# Reshaping a minibinder for a DUF1795 protein

The starting design is a 67-residue minibinder that lays its second and third helices against a bacterial DUF1795 domain-containing protein.

Target sequence: MRARTVAISVALWLAALALRPAPAEAKWQTFSPPAGNFSVSMPGKPQLTQSVHKSFVGAVKESTYTAKSGGVTYSASYSELPGIAVTLGGSHTIFNKAKDGLLKEAGGSENAFNKISLGKNEGRELSFTLNGGGSGKARFFLVDKRLYVIVASGTSGASAGVDRFLNSFKLMP

Starting design: EIEITKKSSSGGFFFFLSFVRNIIDFLEELIKERLEKAKKSGDSDESVEEIKFILKQIKEDKRESEQ

Structure prediction before any mutation:
Amino acid sequence: MRARTVAISVALWLAALALRPAPAEAKWQTFSPPAGNFSVSMPGKPQLTQSVHKSFVGAVKESTYTAKSGGVTYSASYSELPGIAVTLGGSHTIFNKAKDGLLKEAGGSENAFNKISLGKNEGRELSFTLNGGGSGKARFFLVDKRLYVIVASGTSGASAGVDRFLNSFKLMP
Amino acid sequence: EIEITKKSSSGGFFFFLSFVRNIIDFLEELIKERLEKAKKSGDSDESVEEIKFILKQIKEDKRESEQ
Repeated sequence: MRARTVAISVALWLAALALRPAPAEAKWQTFSPPAGNFSVSMPGKPQLTQSVHKSFVGAVKESTYTAKSGGVTYSASYSELPGIAVTLGGSHTIFNKAKDGLLKEAGGSENAFNKISLGKNEGRELSFTLNGGGSGKARFFLVDKRLYVIVASGTSGASAGVDRFLNSFKLMP
Repeated sequence: EIEITKKSSSGGFFFFLSFVRNIIDFLEELIKERLEKAKKSGDSDESVEEIKFILKQIKEDKRESEQ
């Protein structure tokens, strides 16, 4: 009786799965904001948040586009850094400070921070855990003076949606 | 097109992650350190050139940020 009940339940579950409509990822769209000079696939239409960070060398504007799906928050951000930050700080310092800021703001801990590239542009990939549970991945790219930060985090930072999002990021010519 | 919502204290779950705050704080500390070192060195050729470089870059960065 118990083995038959389990087999029937599994078969009904598999049949229901086979009859499901097209997966939700069919609603992922390529998103390319006019001033961002990038494209990325996101689950639905992202929301824009902008901030201005006043500094000794002027104002730094940050634009962040955010979408949420399946317990994961996806964000794509860009900022034009002051030229003196690139000249005096260099890419290594810029990436480390950006990583530290992300981990502090998200409440996370670093797992890995590896060198990557996007074409000729330097980058880093961060894998991290969240103190309250869950995980995330981020990619950082420095293109001239512009810093791009692409983050996906939530209940699982290793989901197929996370990889789809991160791997879809491209710079526009 | 992107729907733009203002950054707000509304009850939305759009967490604003600032990735540049640490970079800005570091930059300010670094520039202050370099300017103080240059002041202590007085009129040496190296101190003058460093001050000129920093002031020129700050002036340019400020102009660009005000556009």

Helix 2 supplies most of the hydrophobic contact, while helix 3 adds hydrogen bonds and a salt bridge from its Glu64 to target Lys145. All structures and binding effects here are computed, not measured.

## Mutant 1

What does I4Y+F19L+N22D+D61E do? Binder Ile4 has no steady partner, Phe19 touches target Glu62, Ser77 and Val149, Asn22 meets target Gly101, and Asp61 hydrogen-bonds to the target backbone at Gly83 and Ile84.

Predicted affinity falls sharply, and no reliable pose emerges. Glutamate may be too long for those backbone bonds, though its effect is not isolated.

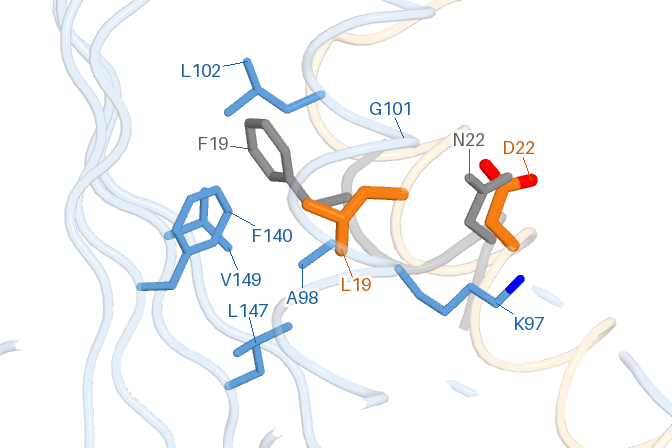
F19L and N22D, with old side chains gray and new ones orange, near target Ala98, Gly101 and Val149 in blue. These views use one predicted model apiece and draw its polar contacts as dashes; the text counts only contacts that most of the models share.

## Mutant 2

How does I2N+T5M+I24W+D61L fare? Besides Asp61, only binder Ile24 has steady partners: target His53, Ser55 and Val60.

It is predicted to bind far worse, with its placement uncertain. Leucine cannot supply aspartate's hydrogen bonds, and tryptophan may crowd its neighbours.

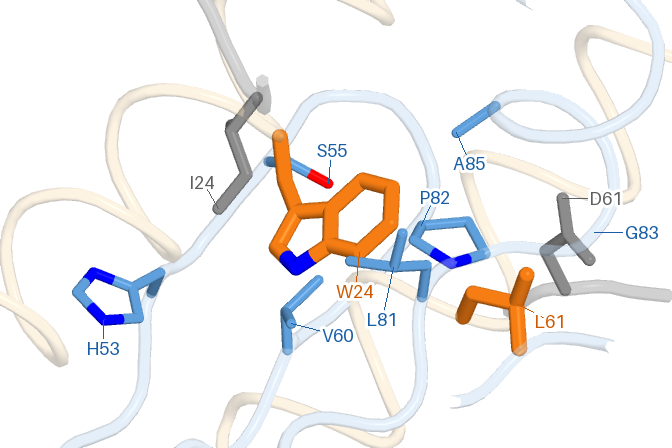
D61L and I24W, laid onto the baseline pose, near target His53, Val60 and Gly83.

## Mutant 3

What follows from E1M+T5E+F19T+I31L? The first two sites lie off the interface, while binder Phe19 reaches the target's strands and Ile31 touches target Phe56 and Ile84.

Predicted affinity falls. The new contacts are unresolved, but altered packing at binder position 19 or 31 could be responsible.

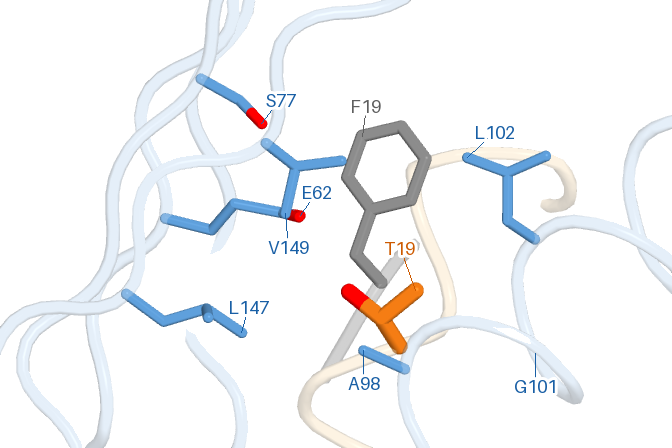
F19T near target Glu62, Ser77 and Val149.

## Mutant 4

What about F19D+V20P+N22R+I23R? All four sites make contact, with binder Val20 against target His53 and Val60, and Ile23 against target Lys97 and Ala98.

Predicted affinity drops steeply, leaving no dependable pose. Charges on a hydrophobic face are probably costly, and a mid-helix proline may distort it.

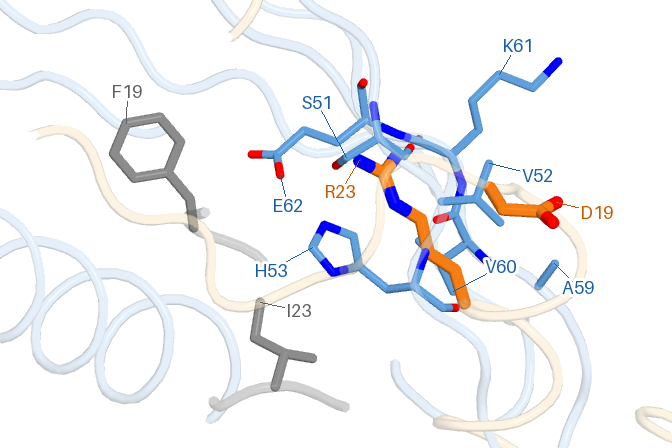
I23R and F19D, laid onto the baseline pose, with target His53, Val60 and Glu62.

## Mutant 5

How does T5H+F26Y+L30G+D61L compare? Binder Phe26 rests on target Thr93 and Lys97, Leu30 on target Leu88, and Asp61 bonds to the target backbone.

The mutant is predicted to bind much worse and cannot be placed reliably. Likely costs include Asp61's bonds and the packing and helix stability given up with glycine.

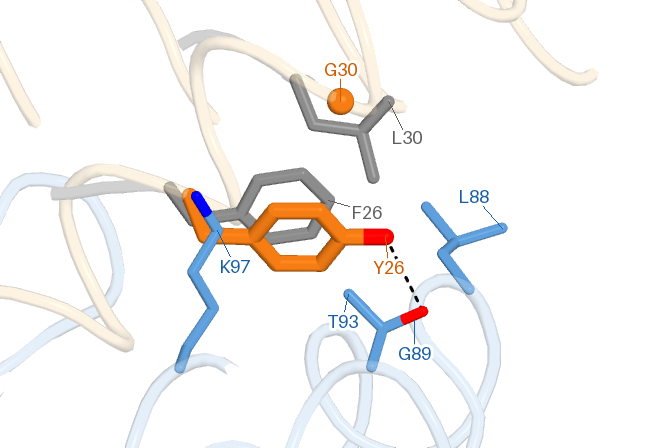
F26Y and L30G near target Leu88, Thr93 and Lys97.

## Mutant 6

What happens with K7L+F19I+L27K+Q57T? Alongside Phe19, this replaces binder Leu27, which touches target Pro82, Ile84 and Ala85, and Gln57, which also meets target Ile84. Binder Lys7 lacks steady contact.

There is a large fall in predicted affinity, with no clear pose. Lysine may suit that nonpolar patch poorly.

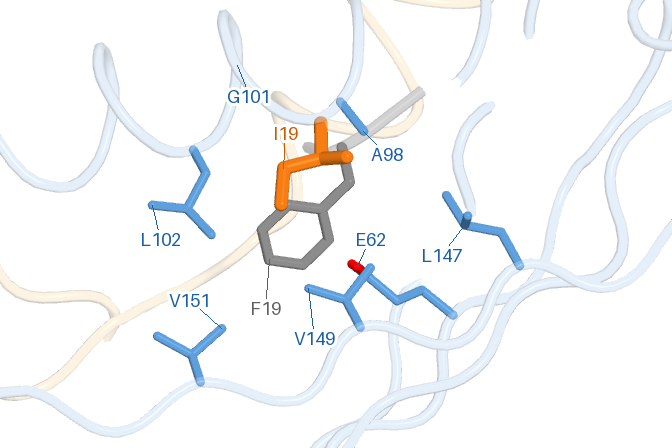
F19I near target Ala98, Leu102 and Val149.

## Mutant 7

What does L27Y+I31L+Q57V+D61I do, given that all four original residues contact target Ile84?

Predicted binding is far worse, and the geometry is uncertain. Reshaping this cluster while removing Asp61's hydrogen bonds plausibly spoils the fit.

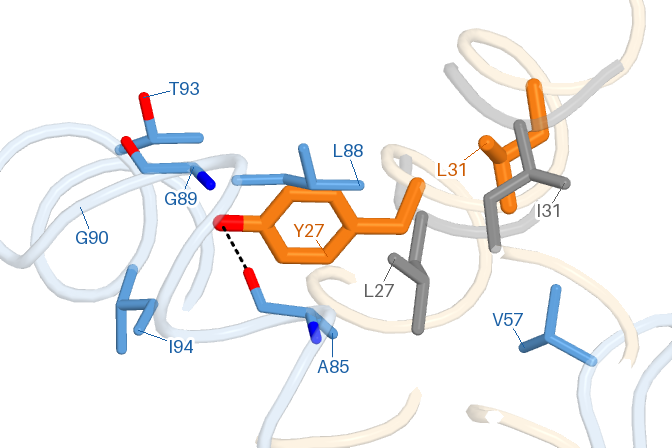
L27Y and I31L near target Val57, Ala85 and Leu88.

## Mutant 8

How does I2M+F15W+I23T+F26D fare? Binder Ile2 and Phe15 have no steady partners, while Ile23 and Phe26 both lean on target Lys97.

Predicted affinity falls a long way, without a trustworthy pose. Smaller polar residues probably lose packing along the target helix.

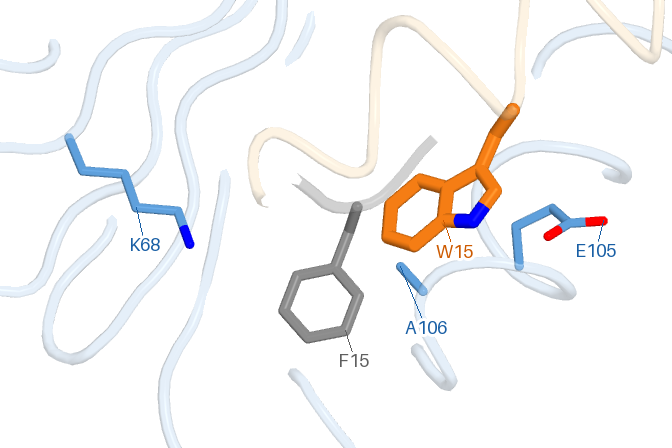
F15W, laid onto the baseline pose, near target Lys68, Glu105 and Ala106.

## Mutant 9

What comes of L30F+I31V+R34T+K62N? Binder Leu30 and, faintly, Arg34 touch target Leu88, Ile31 meets target Phe56 and Ile84, and Lys62 meets target Val57.

This mutant is predicted to bind worse. With no reliable pose, contacts cannot explain why.

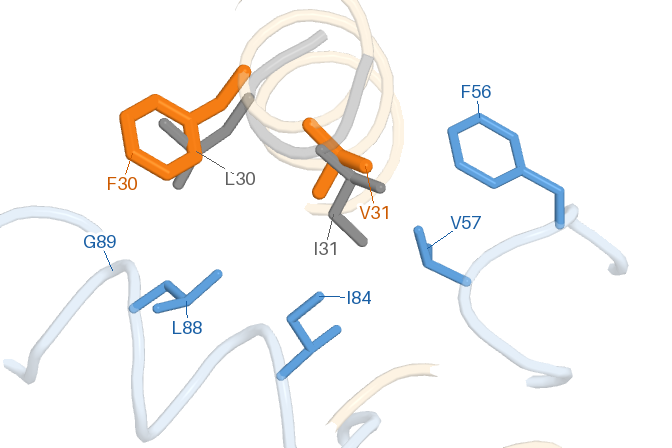
I31V and L30F near target Phe56, Ile84 and Leu88.

## Mutant 10

What about I4T+G11P+F14N+F19V? Binder Ile4 and Gly11 lack steady contacts, Phe14 touches target Thr66, and Phe19 covers target Glu62, Ser77 and Val149.

Predicted affinity rises greatly, and all four substitutions enter the baseline. The pose shifts: binder Pro11 meets target Thr73, Asn14 meets target Glu105, and Val19 sits against target Ala98 and Leu102. Binder Ser10 gains a hydrogen bond to target Thr66, and Phe13 reaches target Thr49 and Gln50, while Val20 leaves target His53.

Binder Phe16 now covers Phe19's former partners, and Phe15 joins the interface. This reseating may explain the gain, but no single substitution can take the credit.

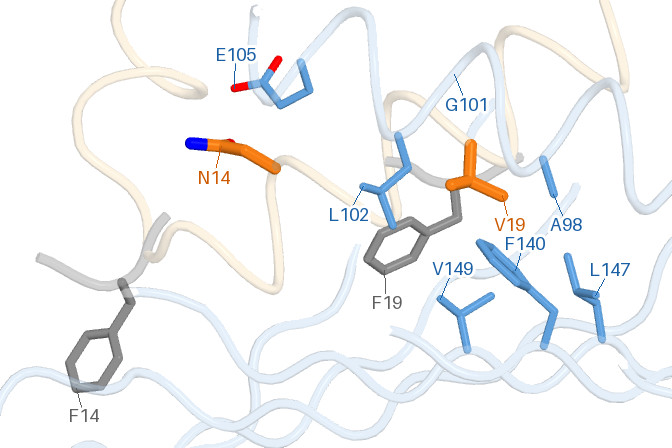
F19V and F14N near target Ala98, Leu102 and Glu105.

## Mutant 11

How does F15Y+L17Y+L27G+E28D compare with the new baseline? Binder Phe15 touches target Leu102, Glu105, Ala106 and Val151, and Leu17 touches target Glu62. Binder Leu27 meets target Val57, Ile84 and Ala85, and Glu28 bonds to target Phe56's backbone.

Predicted affinity is about unchanged, so the baseline stays. Binder Tyr15 and Asp28 keep those partners, Tyr17 moves to target Ser51 and His53, and Gly27 only grazes target Ala85. Gains may offset the lost packing.

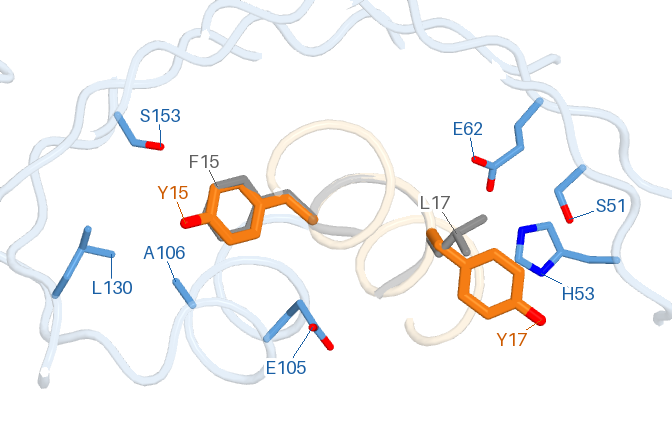
F15Y and L17Y near target Ser51, His53 and Glu105.

## Mutant 12

What does S10D+F15P+K37E+F53W do? Binder Ser10 bonds to target Thr66, Phe15 nestles beside target Leu102, Lys37 has no steady partner, and Phe53 touches target Thr87.

Predicted affinity falls. Binder Asp10 loses the bond and Pro15 scarcely reaches the target, which probably outweighs Trp53's added contact with target Leu88.

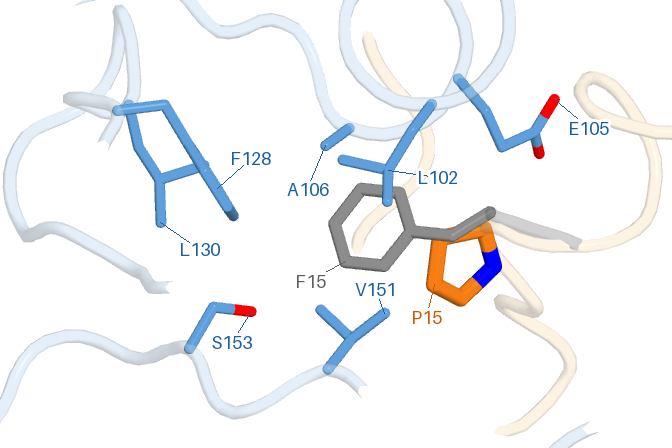
F15P near target Leu102, Glu105 and Val151.

## Mutant 13

What follows from K6N+F16Y+F26L+Q57K? Binder Phe16 lies on target Glu62, Ser77, Tyr78, Ser79 and Val149, Phe26 on target Thr93 and Lys97, and Gln57 on target Ile84. Binder Lys6 lacks steady contact.

It is predicted to bind far worse, and its pose is unresolved. Tyrosine's hydroxyl may not fit against the strands, or leucine may cover too little of the target helix.

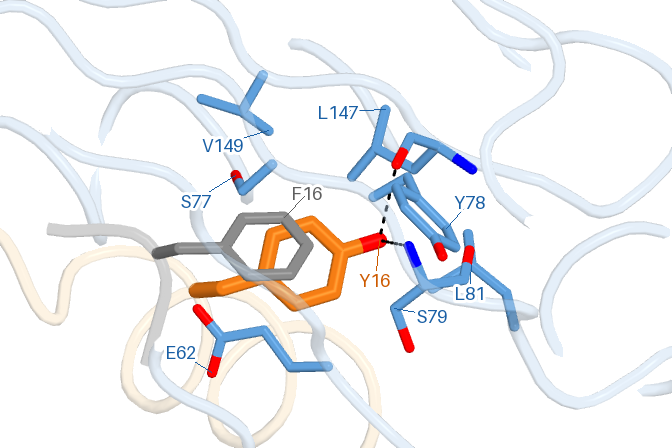
F16Y near target Glu62, Ser77 and Val149.

## Mutant 14

How does F15W+S18V+V19M+I31Y fare? Binder Phe15 and Val19 both touch target Leu102, Ser18 bonds to target Gly101's backbone, and Ile31 meets target Ile84.

Predicted affinity falls heavily, with no dependable placement. Every replacement is larger, suggesting crowding, and valine lacks serine's hydrogen-bonding hydroxyl.

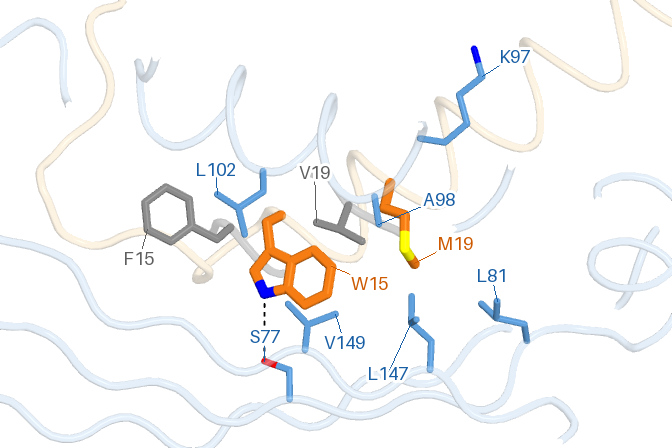
F15W and V19M with target Ala98, Leu102 and Val149.

## Mutant 15

What about F16N+L27F+K62V+E64G? Binder Phe16 covers the strands around target Ser77, Leu27 touches target Val57, Ile84 and Ala85, Lys62 brushes the target's Phe56 loop, and Glu64 pairs with target Lys145.

Predicted binding is worse. Binder Asn16 hydrogen-bonds to target Ser77 but loses target Tyr78 and Ser79, Phe27 shifts toward target Leu88 and Ile94, and Val62 still only brushes the loop. The lost ring at 16 and salt bridge at 64 are plausible causes.

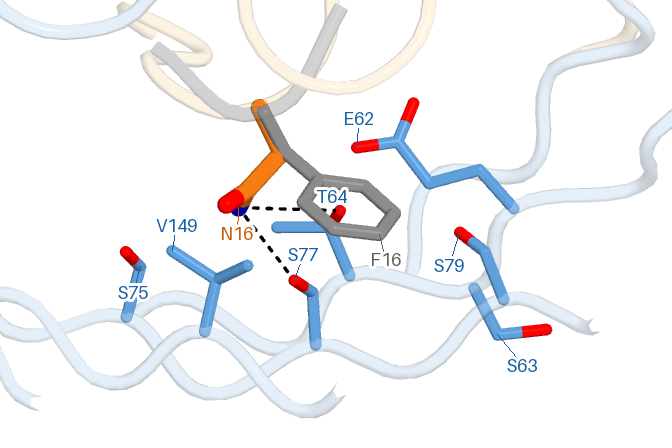
F16N near target Glu62, Ser77 and Val149.

## Mutant 16

What happens with E1M+K7I+F26W+K62R? Binder Glu1 and Lys7 lack steady partners, Phe26 rests on target Thr93 and Lys97, and Lys62 skims the target's Phe56 loop.

Predicted affinity rises, making this the baseline. Binder Trp26 keeps both partners and adds target Ala85 and Gly89, and Ile23 gains target Leu81. Binder Arg62 bonds to target Phe56's backbone as Glu28 loses its own bond there. Since Met1 and Ile7 remain off the interface, the broader ring and longer-reaching arginine are the likelier contributors, though neither is tested alone.

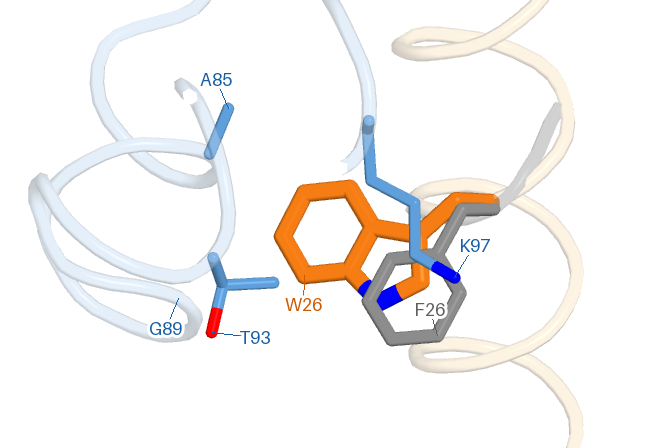
F26W near target Ala85, Gly89, Thr93 and Lys97.

## What this target wants

The best design overall is mutant 16, which carries E1M+I4T+K7I+G11P+F14N+F19V+F26W+K62R. It has a confidently modelled interface and is predicted to bind far better than the start.

Final sequence: MIETTKISSSPGFNFFLSVVRNIIDWLEELIKERLEKAKKSGDSDESVEEIKFILKQIKEDRRESEQ

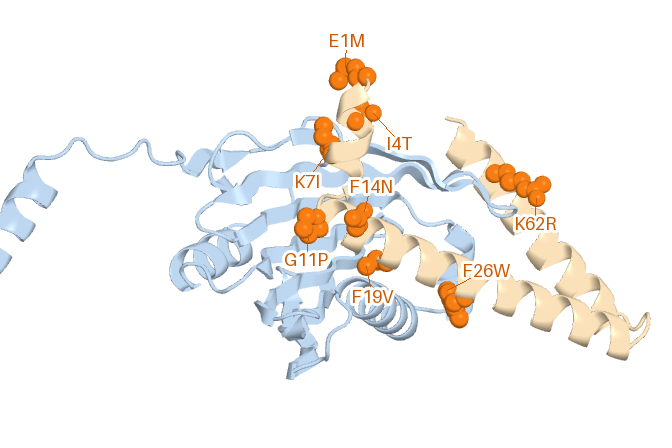
The final complex, with the target pale blue, the binder pale orange and side chains that differ from the start as orange spheres.

The predictions favor an aromatic, hydrophobic face on binder helix 2. That means phenylalanine at 16 against the strands around target Ser77, phenylalanine or perhaps tyrosine at 15 beside target Leu102, and tryptophan at 26 over target Thr93 and Lys97. Compact valine suits binder position 19, at least alongside Pro11 and Asn14, and aliphatic residues at 20, 23, 24, 27, 30 and 31 complete the face.

They also favor polar anchors on helix 3: Asp61 for the backbone of target Gly83 and Ile84, Arg62 for that of target Phe56, and Glu64 for target Lys145.

The predictions disfavor mutants that replace binder Asp61 or Phe16, put charges on the hydrophobic face, place proline at 15 or 20, or enlarge several packed residues together. Because substitutions always come in groups, each preference remains an inference.